The starting design is an 85-residue helical minibinder that sits with its third helix against the strands of a Streptomyces RNA 2',3'-cyclic phosphodiesterase. Every structure here is modelled, and every effect on binding comes from calculation rather than experiment.

The target: MRLFAAVLPPPERLDELGHVVDRLRRLPGAEGVRWTSRPGWHLTLAFMGEVEDAALPELRARLERAASRTPPFSLRLHGGGHFGRRALWAGVAGDLDALRLLAERSEAAARRAGIAMEEHRRYRAHLTVGRGRGDGMDTGPFLDVLDGFEGGRWEVGELALVRSNLPVSGVRGEQPRYERAGGWPLGGGGDGPG

The starting design: MTETEKAKEIIRELLKDENGKLLINIDSLDAEEIRYIAFVAKLYKELGPKLPKKKVLDELEYYWINDSEETEEELYKRIAKEKKK

Modelled complex:
């Protein structure tokens, strides 16, 4: 099965993002953007790709340990950014060092479970809300709106494992379908071993 | 012929299973995604004797799940390092 680890913001924080995205969708040029549907909104921690069933028990055990070692921490959705003309995303503020550590621990858990992980990609916390069609979008007007976005704070208390299902049906506009495949509470790991 | 139409032909040629069925539904994709996956497929083909179709699909899924700030040059270097002889 195809898997990734993520932080999933709670519904009330996604409601706030939804109101901002509704504003973005009304701007001139919004028709040139493929907007990510709300079920697809997530903060990626680790991309794993295809994972063999034989690796799942060890992967789950190692993700559980990664979660237990990481104290709960505070985040909020805040501002936004872009990758070139191709991607538009909501930004993240709060305990970004804790988020980065959780991402690193999630990747390490996958590697130790025998999953082929790319050695290094720069981690940049973001929640993708849209992708430019064709030759890309003019991001400026969207970024102006996102710059004023201040979402409510929430406590990150869970490491989620998500199954990704590729859009292979032939239905135009189909997006990947995500299913929760696991979740582990973050623990008092900050008091634990060094 | 547009870059997108050229890219569709590359996908049809390179990304089929053993039964001739496409591994990717072109009709579900936007023009940028079509050009992106076609570029990745060509790159893997040029860098090795076999096209690792599963890794090509992994790149598309990574794009959907996490996006990437990689330029084409950075993508080339990363994939070339992976395929190092």

On that helix, the binder's Glu61, Tyr62 and Ile65 gather around target Phe47. Acidic binder residues on either side of the helix pair with target arginines.

## Step 1: positions 58 and 66

Does changing Asp58 to Asn and Asn66 to Gln undermine what the starting design already does well? No, it is predicted to build on it. Both changes lie in the third helix. Position 58 trades a salt bridge with target Arg2 for a hydrogen bond and now meets target Phe47. The longer Gln66 adds a hydrogen bond to target Thr44, while the binder's Asn25 and Ser28 gain hydrogen bonds to a target loop. Either change could be responsible, and both carry forward in the incumbent, our best design so far.

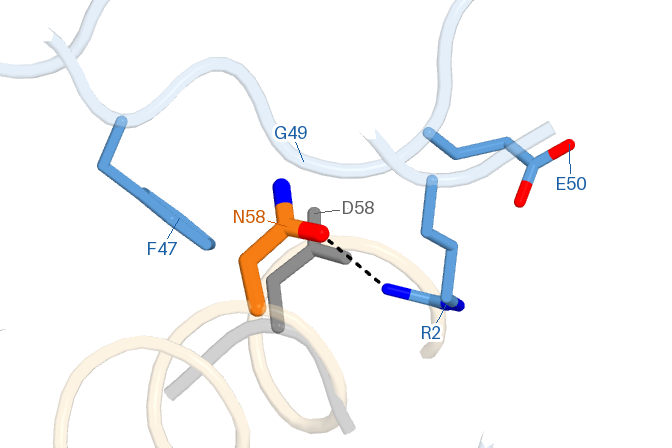
Asp58 to Asn beside target Arg2 and Phe47, with the old side chain gray, the new one orange and target residues blue. These views use one predicted model apiece and draw its polar contacts as dashes; some don't hold up in repeat predictions, and the text doesn't count them.

## Step 2: positions 32 and 64

Do Glu32 to Gly and Trp64 to Glu give better affinity than the incumbent has? No, predicted affinity is far poorer. Gly32, in the second helix, loses a salt bridge to target Arg86. Glu64 pairs with target Arg34 and Arg131 but gives up the tryptophan's packing against target Leu166, Pro167 and Pro176. The new charge pairs apparently cannot cover these losses.

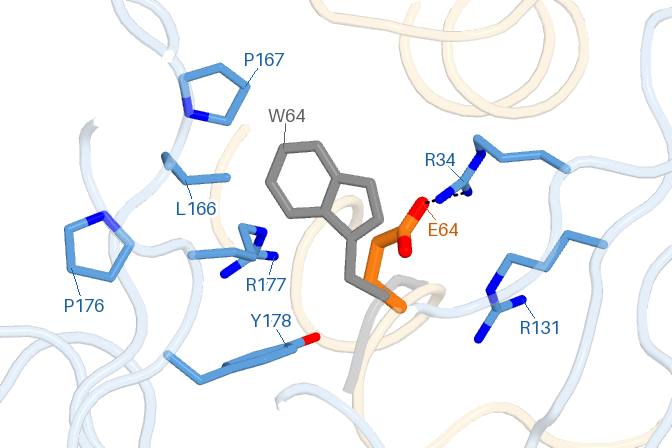
Trp64 to Glu among target Arg34, Arg131, Leu166, Pro167 and Pro176.

## Step 3: positions 28 and 57

How would Ser28 to Asn and Leu57 to Tyr change the interaction? They are expected to weaken it greatly. In the incumbent, the loop residue Ser28 rests against target Pro167 and hydrogen-bonds to the backbone of target Ser169 and Gly170, while Leu57 only grazes target Arg2. Asparagine may be too large for that niche, but the variant cannot be placed reliably, so the cause stays open.

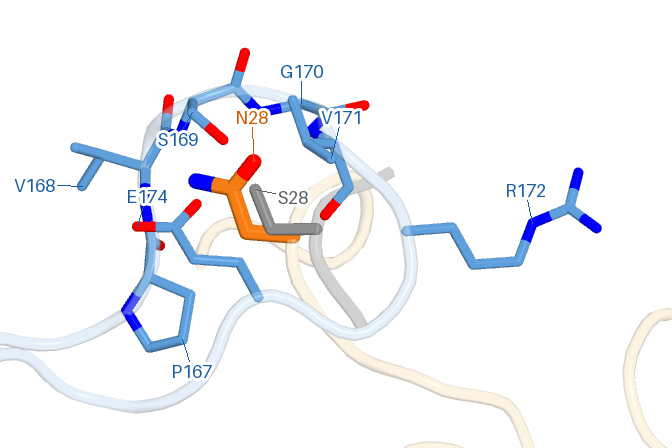
Ser28 to Asn, laid onto the earlier design's pose, near target Pro167, Ser169 and Gly170.

## Step 4: positions 61 and 69

Is the variant with Glu61 to Ile and Glu69 to Trp a stronger binder than the incumbent? No, it is computed to be much weaker. Ile61 keeps the packing but loses a salt bridge to target Arg2 and a hydrogen bond to target Ser164. In the loop after the third helix, Trp69 leans on target Arg86, abandoning target Phe83 and salt bridges to target Arg122 and Arg124. Removing two acids from this arginine-rich interface is probably costly.

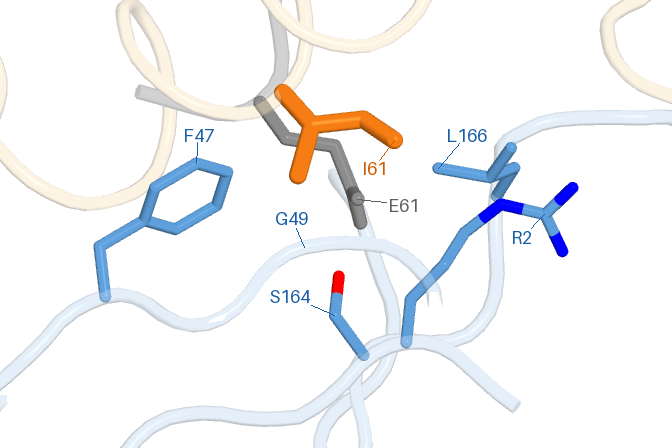
Glu61 to Ile near target Arg2, Phe47, Ser164 and Leu166.

## Step 5: positions 48 and 69

Is binding gained or reduced with Gly48 to Asn and Glu69 to Asp? Gained, according to the prediction. Loop position 48 makes no lasting contact either way, and the shorter Asp69 still meets target Phe83, Arg122 and Arg124, so their own contacts do not explain the gain. A new salt bridge from binder Glu70 to target Arg121 may contribute. Both changes join the incumbent.

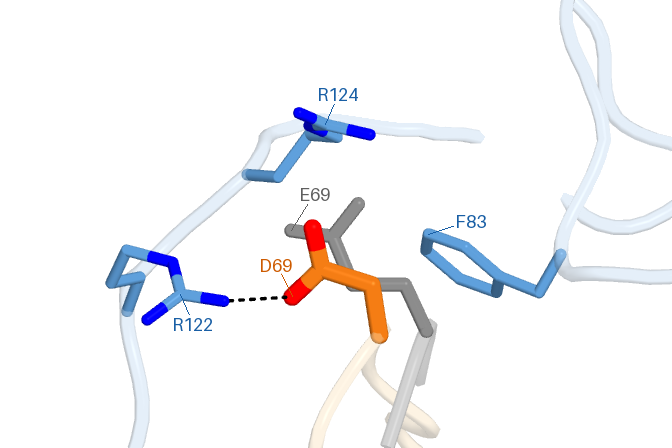
Glu69 to Asp beside target Phe83, Arg122 and Arg124.

## Step 6: positions 27 and 61

Do Asp27 to Asn and Glu61 to Phe undermine what the incumbent does well? Yes, modelled binding falls. Loop position 27 keeps its backbone hydrogen bond to target Arg172. Phe61 packs broadly but, like isoleucine, cannot make the polar bonds to target Arg2 and Ser164. Both variants suggest that position 61 needs more than bulk.

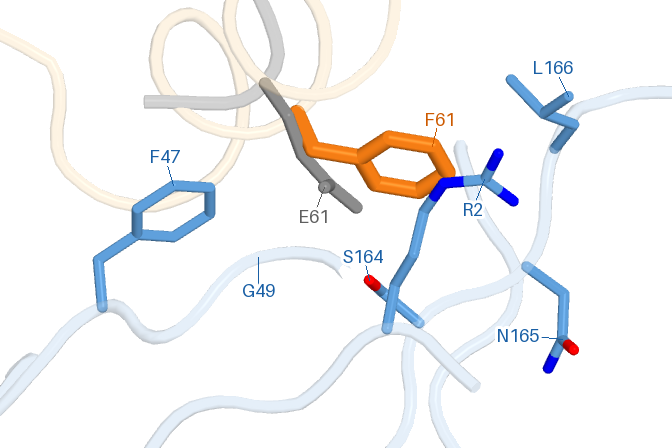
Glu61 to Phe among target Arg2, Phe47, Ser164, Asn165 and Leu166.

## Step 7: positions 29 and 58

Do Leu29 to Met and Asn58 to Phe improve on the incumbent's affinity? No, computed affinity is much poorer. Loop position 29 has little contact before or after. Phe58 lies against target Phe47, Gly49 and Glu118 but loses the hydrogen bond to target Arg2, and binder Glu61 loses its bond to target Ser164. The ring may be disturbing this polar network.

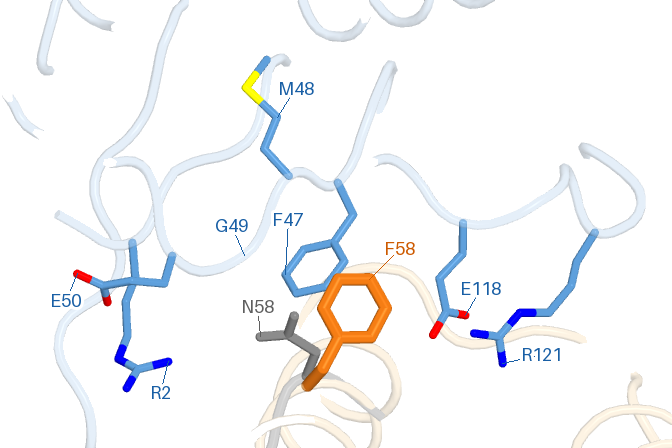
Asn58 to Phe near target Arg2, Phe47, Gly49 and Glu118.

## Step 8: positions 65 and 66

How would Ile65 to Glu and Gln66 to Phe alter the interaction? By prediction, they would weaken it sharply. Ile65 nestles among target Phe4, Phe47 and Tyr178. Glu65 exchanges that packing for side-chain hydrogen bonds to target His42, Thr44 and Tyr178, while Phe66 meets target Phe47 but loses the backbone bond to target His126. Burying a charge among aromatic rings is a plausible cost.

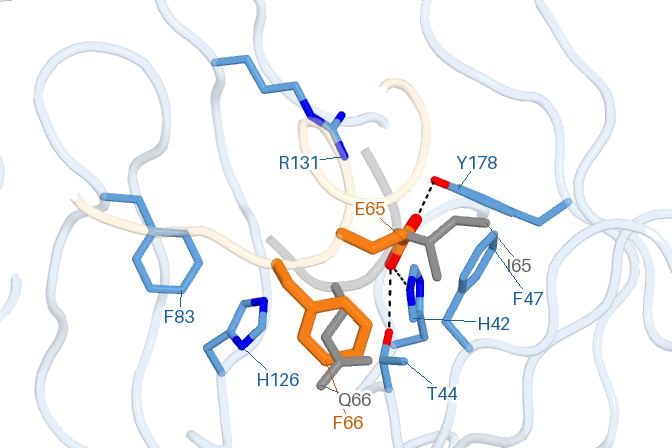
Ile65 to Glu and Gln66 to Phe near target His42, Thr44, Phe47, His126 and Tyr178.

## Step 9: positions 28 and 78

Do Ser28 to Glu and Arg78 to Lys make a stronger binder? No, a far weaker one is predicted. The incumbent's Arg78, in the fourth helix, pairs with target Glu118, and its Ser28 fits closely against the target loop around Ser169. A long, charged glutamate could crowd that loop, though no dependable model of the complex emerges to show it.

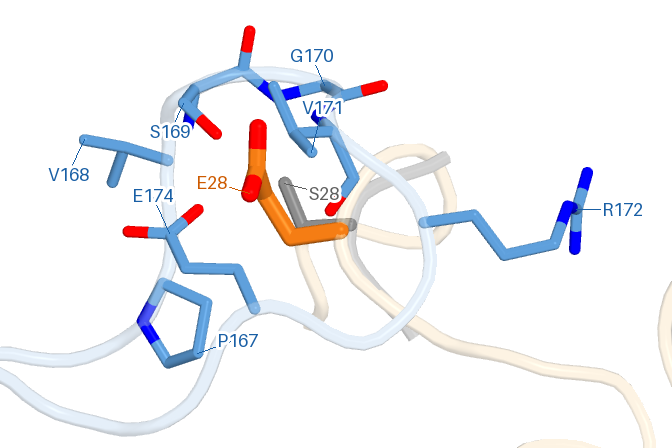
Ser28 to Glu, laid onto the earlier design's pose, beside target Pro167, Ser169 and Glu174.

## Step 10: positions 57 and 65

Is binding gained or reduced with Leu57 to Tyr and Ile65 to Glu? Greatly reduced, in the calculation. A large ring replaces a leucine that hardly reaches the target, and a charge again replaces the isoleucine among the target's aromatics. The variant's placement is uncertain, and neither change has been tried alone, so we cannot divide the blame.

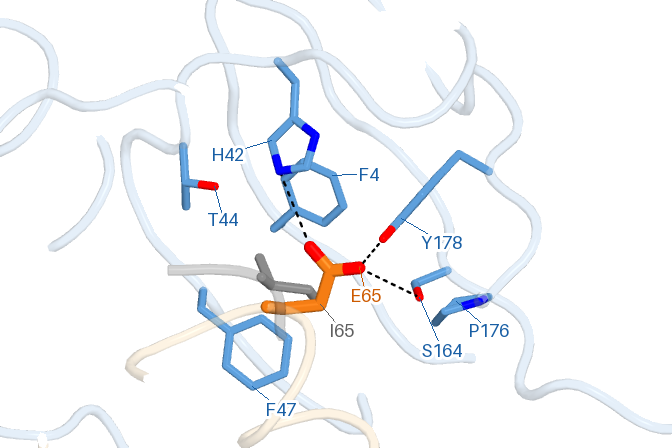
Ile65 to Glu with target Phe4, His42, Thr44, Phe47 and Tyr178.

## Step 11: positions 62 and 70

Do Tyr62 to Phe and Glu70 to His undermine the incumbent's hold? Yes, predicted binding suffers badly. Without its hydroxyl, the ring at 62 stays on target Phe47 but shifts from target Arg121 to His120. Loop position 70 loses its salt bridge to the same arginine. Releasing target Arg121 at both positions may explain the size of the drop.

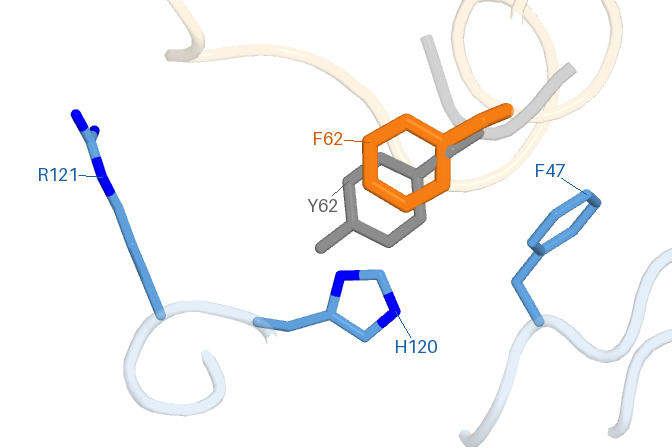
Tyr62 to Phe beside target Phe47, His120 and Arg121.

## Step 12: positions 54 and 66

Do Lys54 to Leu and Gln66 to Val give better affinity? No, expected affinity is poorer. Leu54, early in the third helix, loses the lysine's contact with target Glu50. Val66 keeps the contacts with target Thr44 and His126 and adds target Phe47, so its contacts reveal no defect. Valine's branched side chain does, however, suit helices less well.

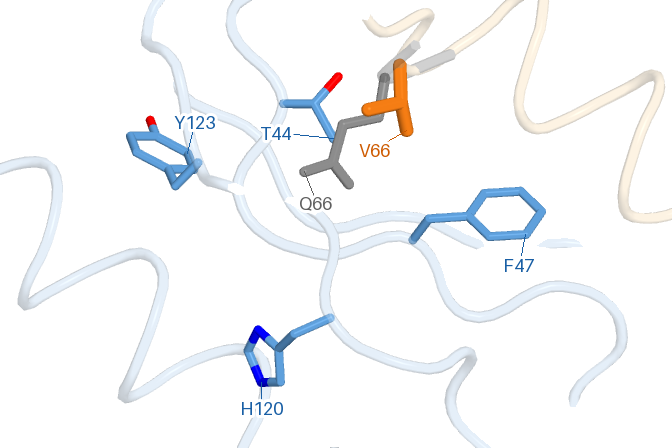
Gln66 to Val near target Thr44 and Phe47.

## Step 13: positions 65 and 74

What would Ile65 to Gln and Glu74 to Lys do to the interaction? They would weaken it greatly in the model. Gln65 still touches target Phe4 and hydrogen-bonds to target His42 and Thr44, but leaves target Phe47 and Tyr178. Reversing the charge at 74, in the fourth helix, removes a salt bridge to target Arg122. Even a neutral polar residue may be unwelcome at 65, though either change could matter.

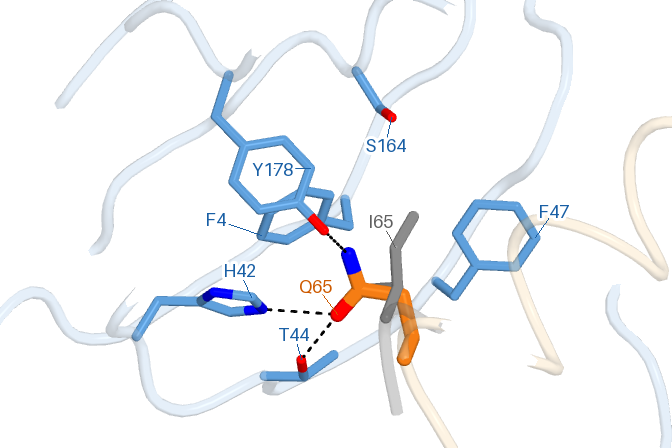
Ile65 to Gln among target Phe4, His42, Thr44, Phe47 and Tyr178.

## Step 14: positions 28 and 65

Is the variant with Ser28 to Leu and Ile65 to Ser a stronger binder? No, it is predicted to be far weaker. With no trustworthy bound arrangement, we can only infer why. Leucine lacks the hydroxyl that Ser28 offers the target backbone, and serine is probably too small and polar to replace Ile65.

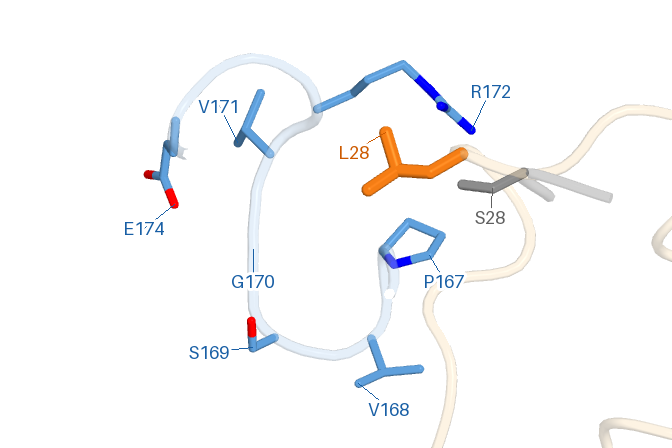
Ser28 to Leu with target Pro167, Ser169 and Gly170.

## Step 15: positions 33 and 58

Is binding gained or reduced with Glu33 to Gln and Asn58 to Tyr? Computed binding is sharply reduced. Neutralizing Glu33, in the second helix, rules out its salt bridge with target Arg34, and tyrosine puts a ring where Asn58 hydrogen-bonds to target Arg2. Both could hurt, but the variant's position is too uncertain to reveal its contacts.

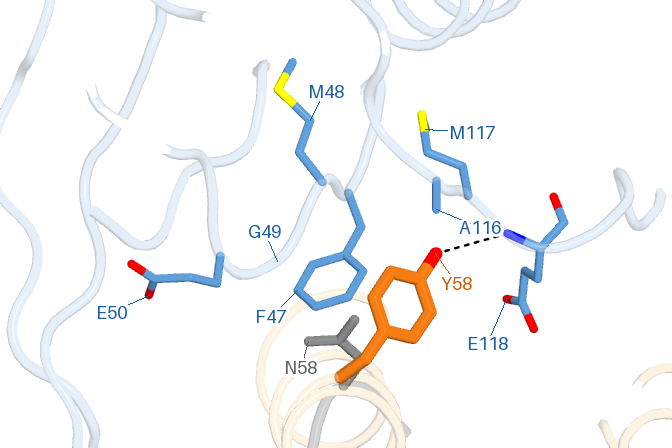
Asn58 to Tyr near target Phe47, Gly49 and Glu118.

## The resulting design

The best design comes from step 5 and carries Asp58 to Asn, Asn66 to Gln, Gly48 to Asn and Glu69 to Asp. Its interface is modelled with confidence, and its predicted binding is far better than the starting design's.

Its sequence: MTETEKAKEIIRELLKDENGKLLINIDSLDAEEIRYIAFVAKLYKELNPKLPKKKVLNELEYYWIQDSDETEEELYKRIAKEKKK

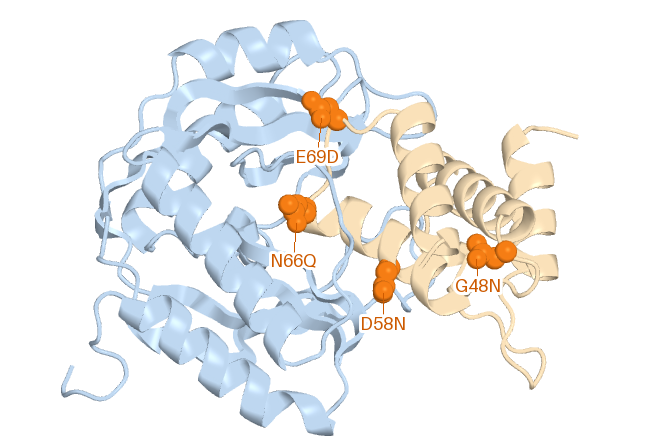
The whole final complex, with the target pale blue, the binder pale orange and the side chains that differ from the start as orange spheres.

So what does this target want from a binder? Because the changes come in pairs, each preference is an inference. In the third helix, the predictions favor hydrophobic Ile65 among the target's aromatics, Trp64 against its prolines and Tyr62 against its Phe47 and Arg121. Around these they favor an acid at 61 and a small amide at 58, both facing target Arg2, with glutamine at 66.

Beyond that helix, they favor a small, hydrogen-bonding serine at 28 and acids at 69, 70 and 74, and perhaps 32 and 33, to meet the target's arginines. They argue against polar residues at 65, larger side chains at 28, aromatic rings at 57 or 58, and trading salt bridges for hydrophobic bulk.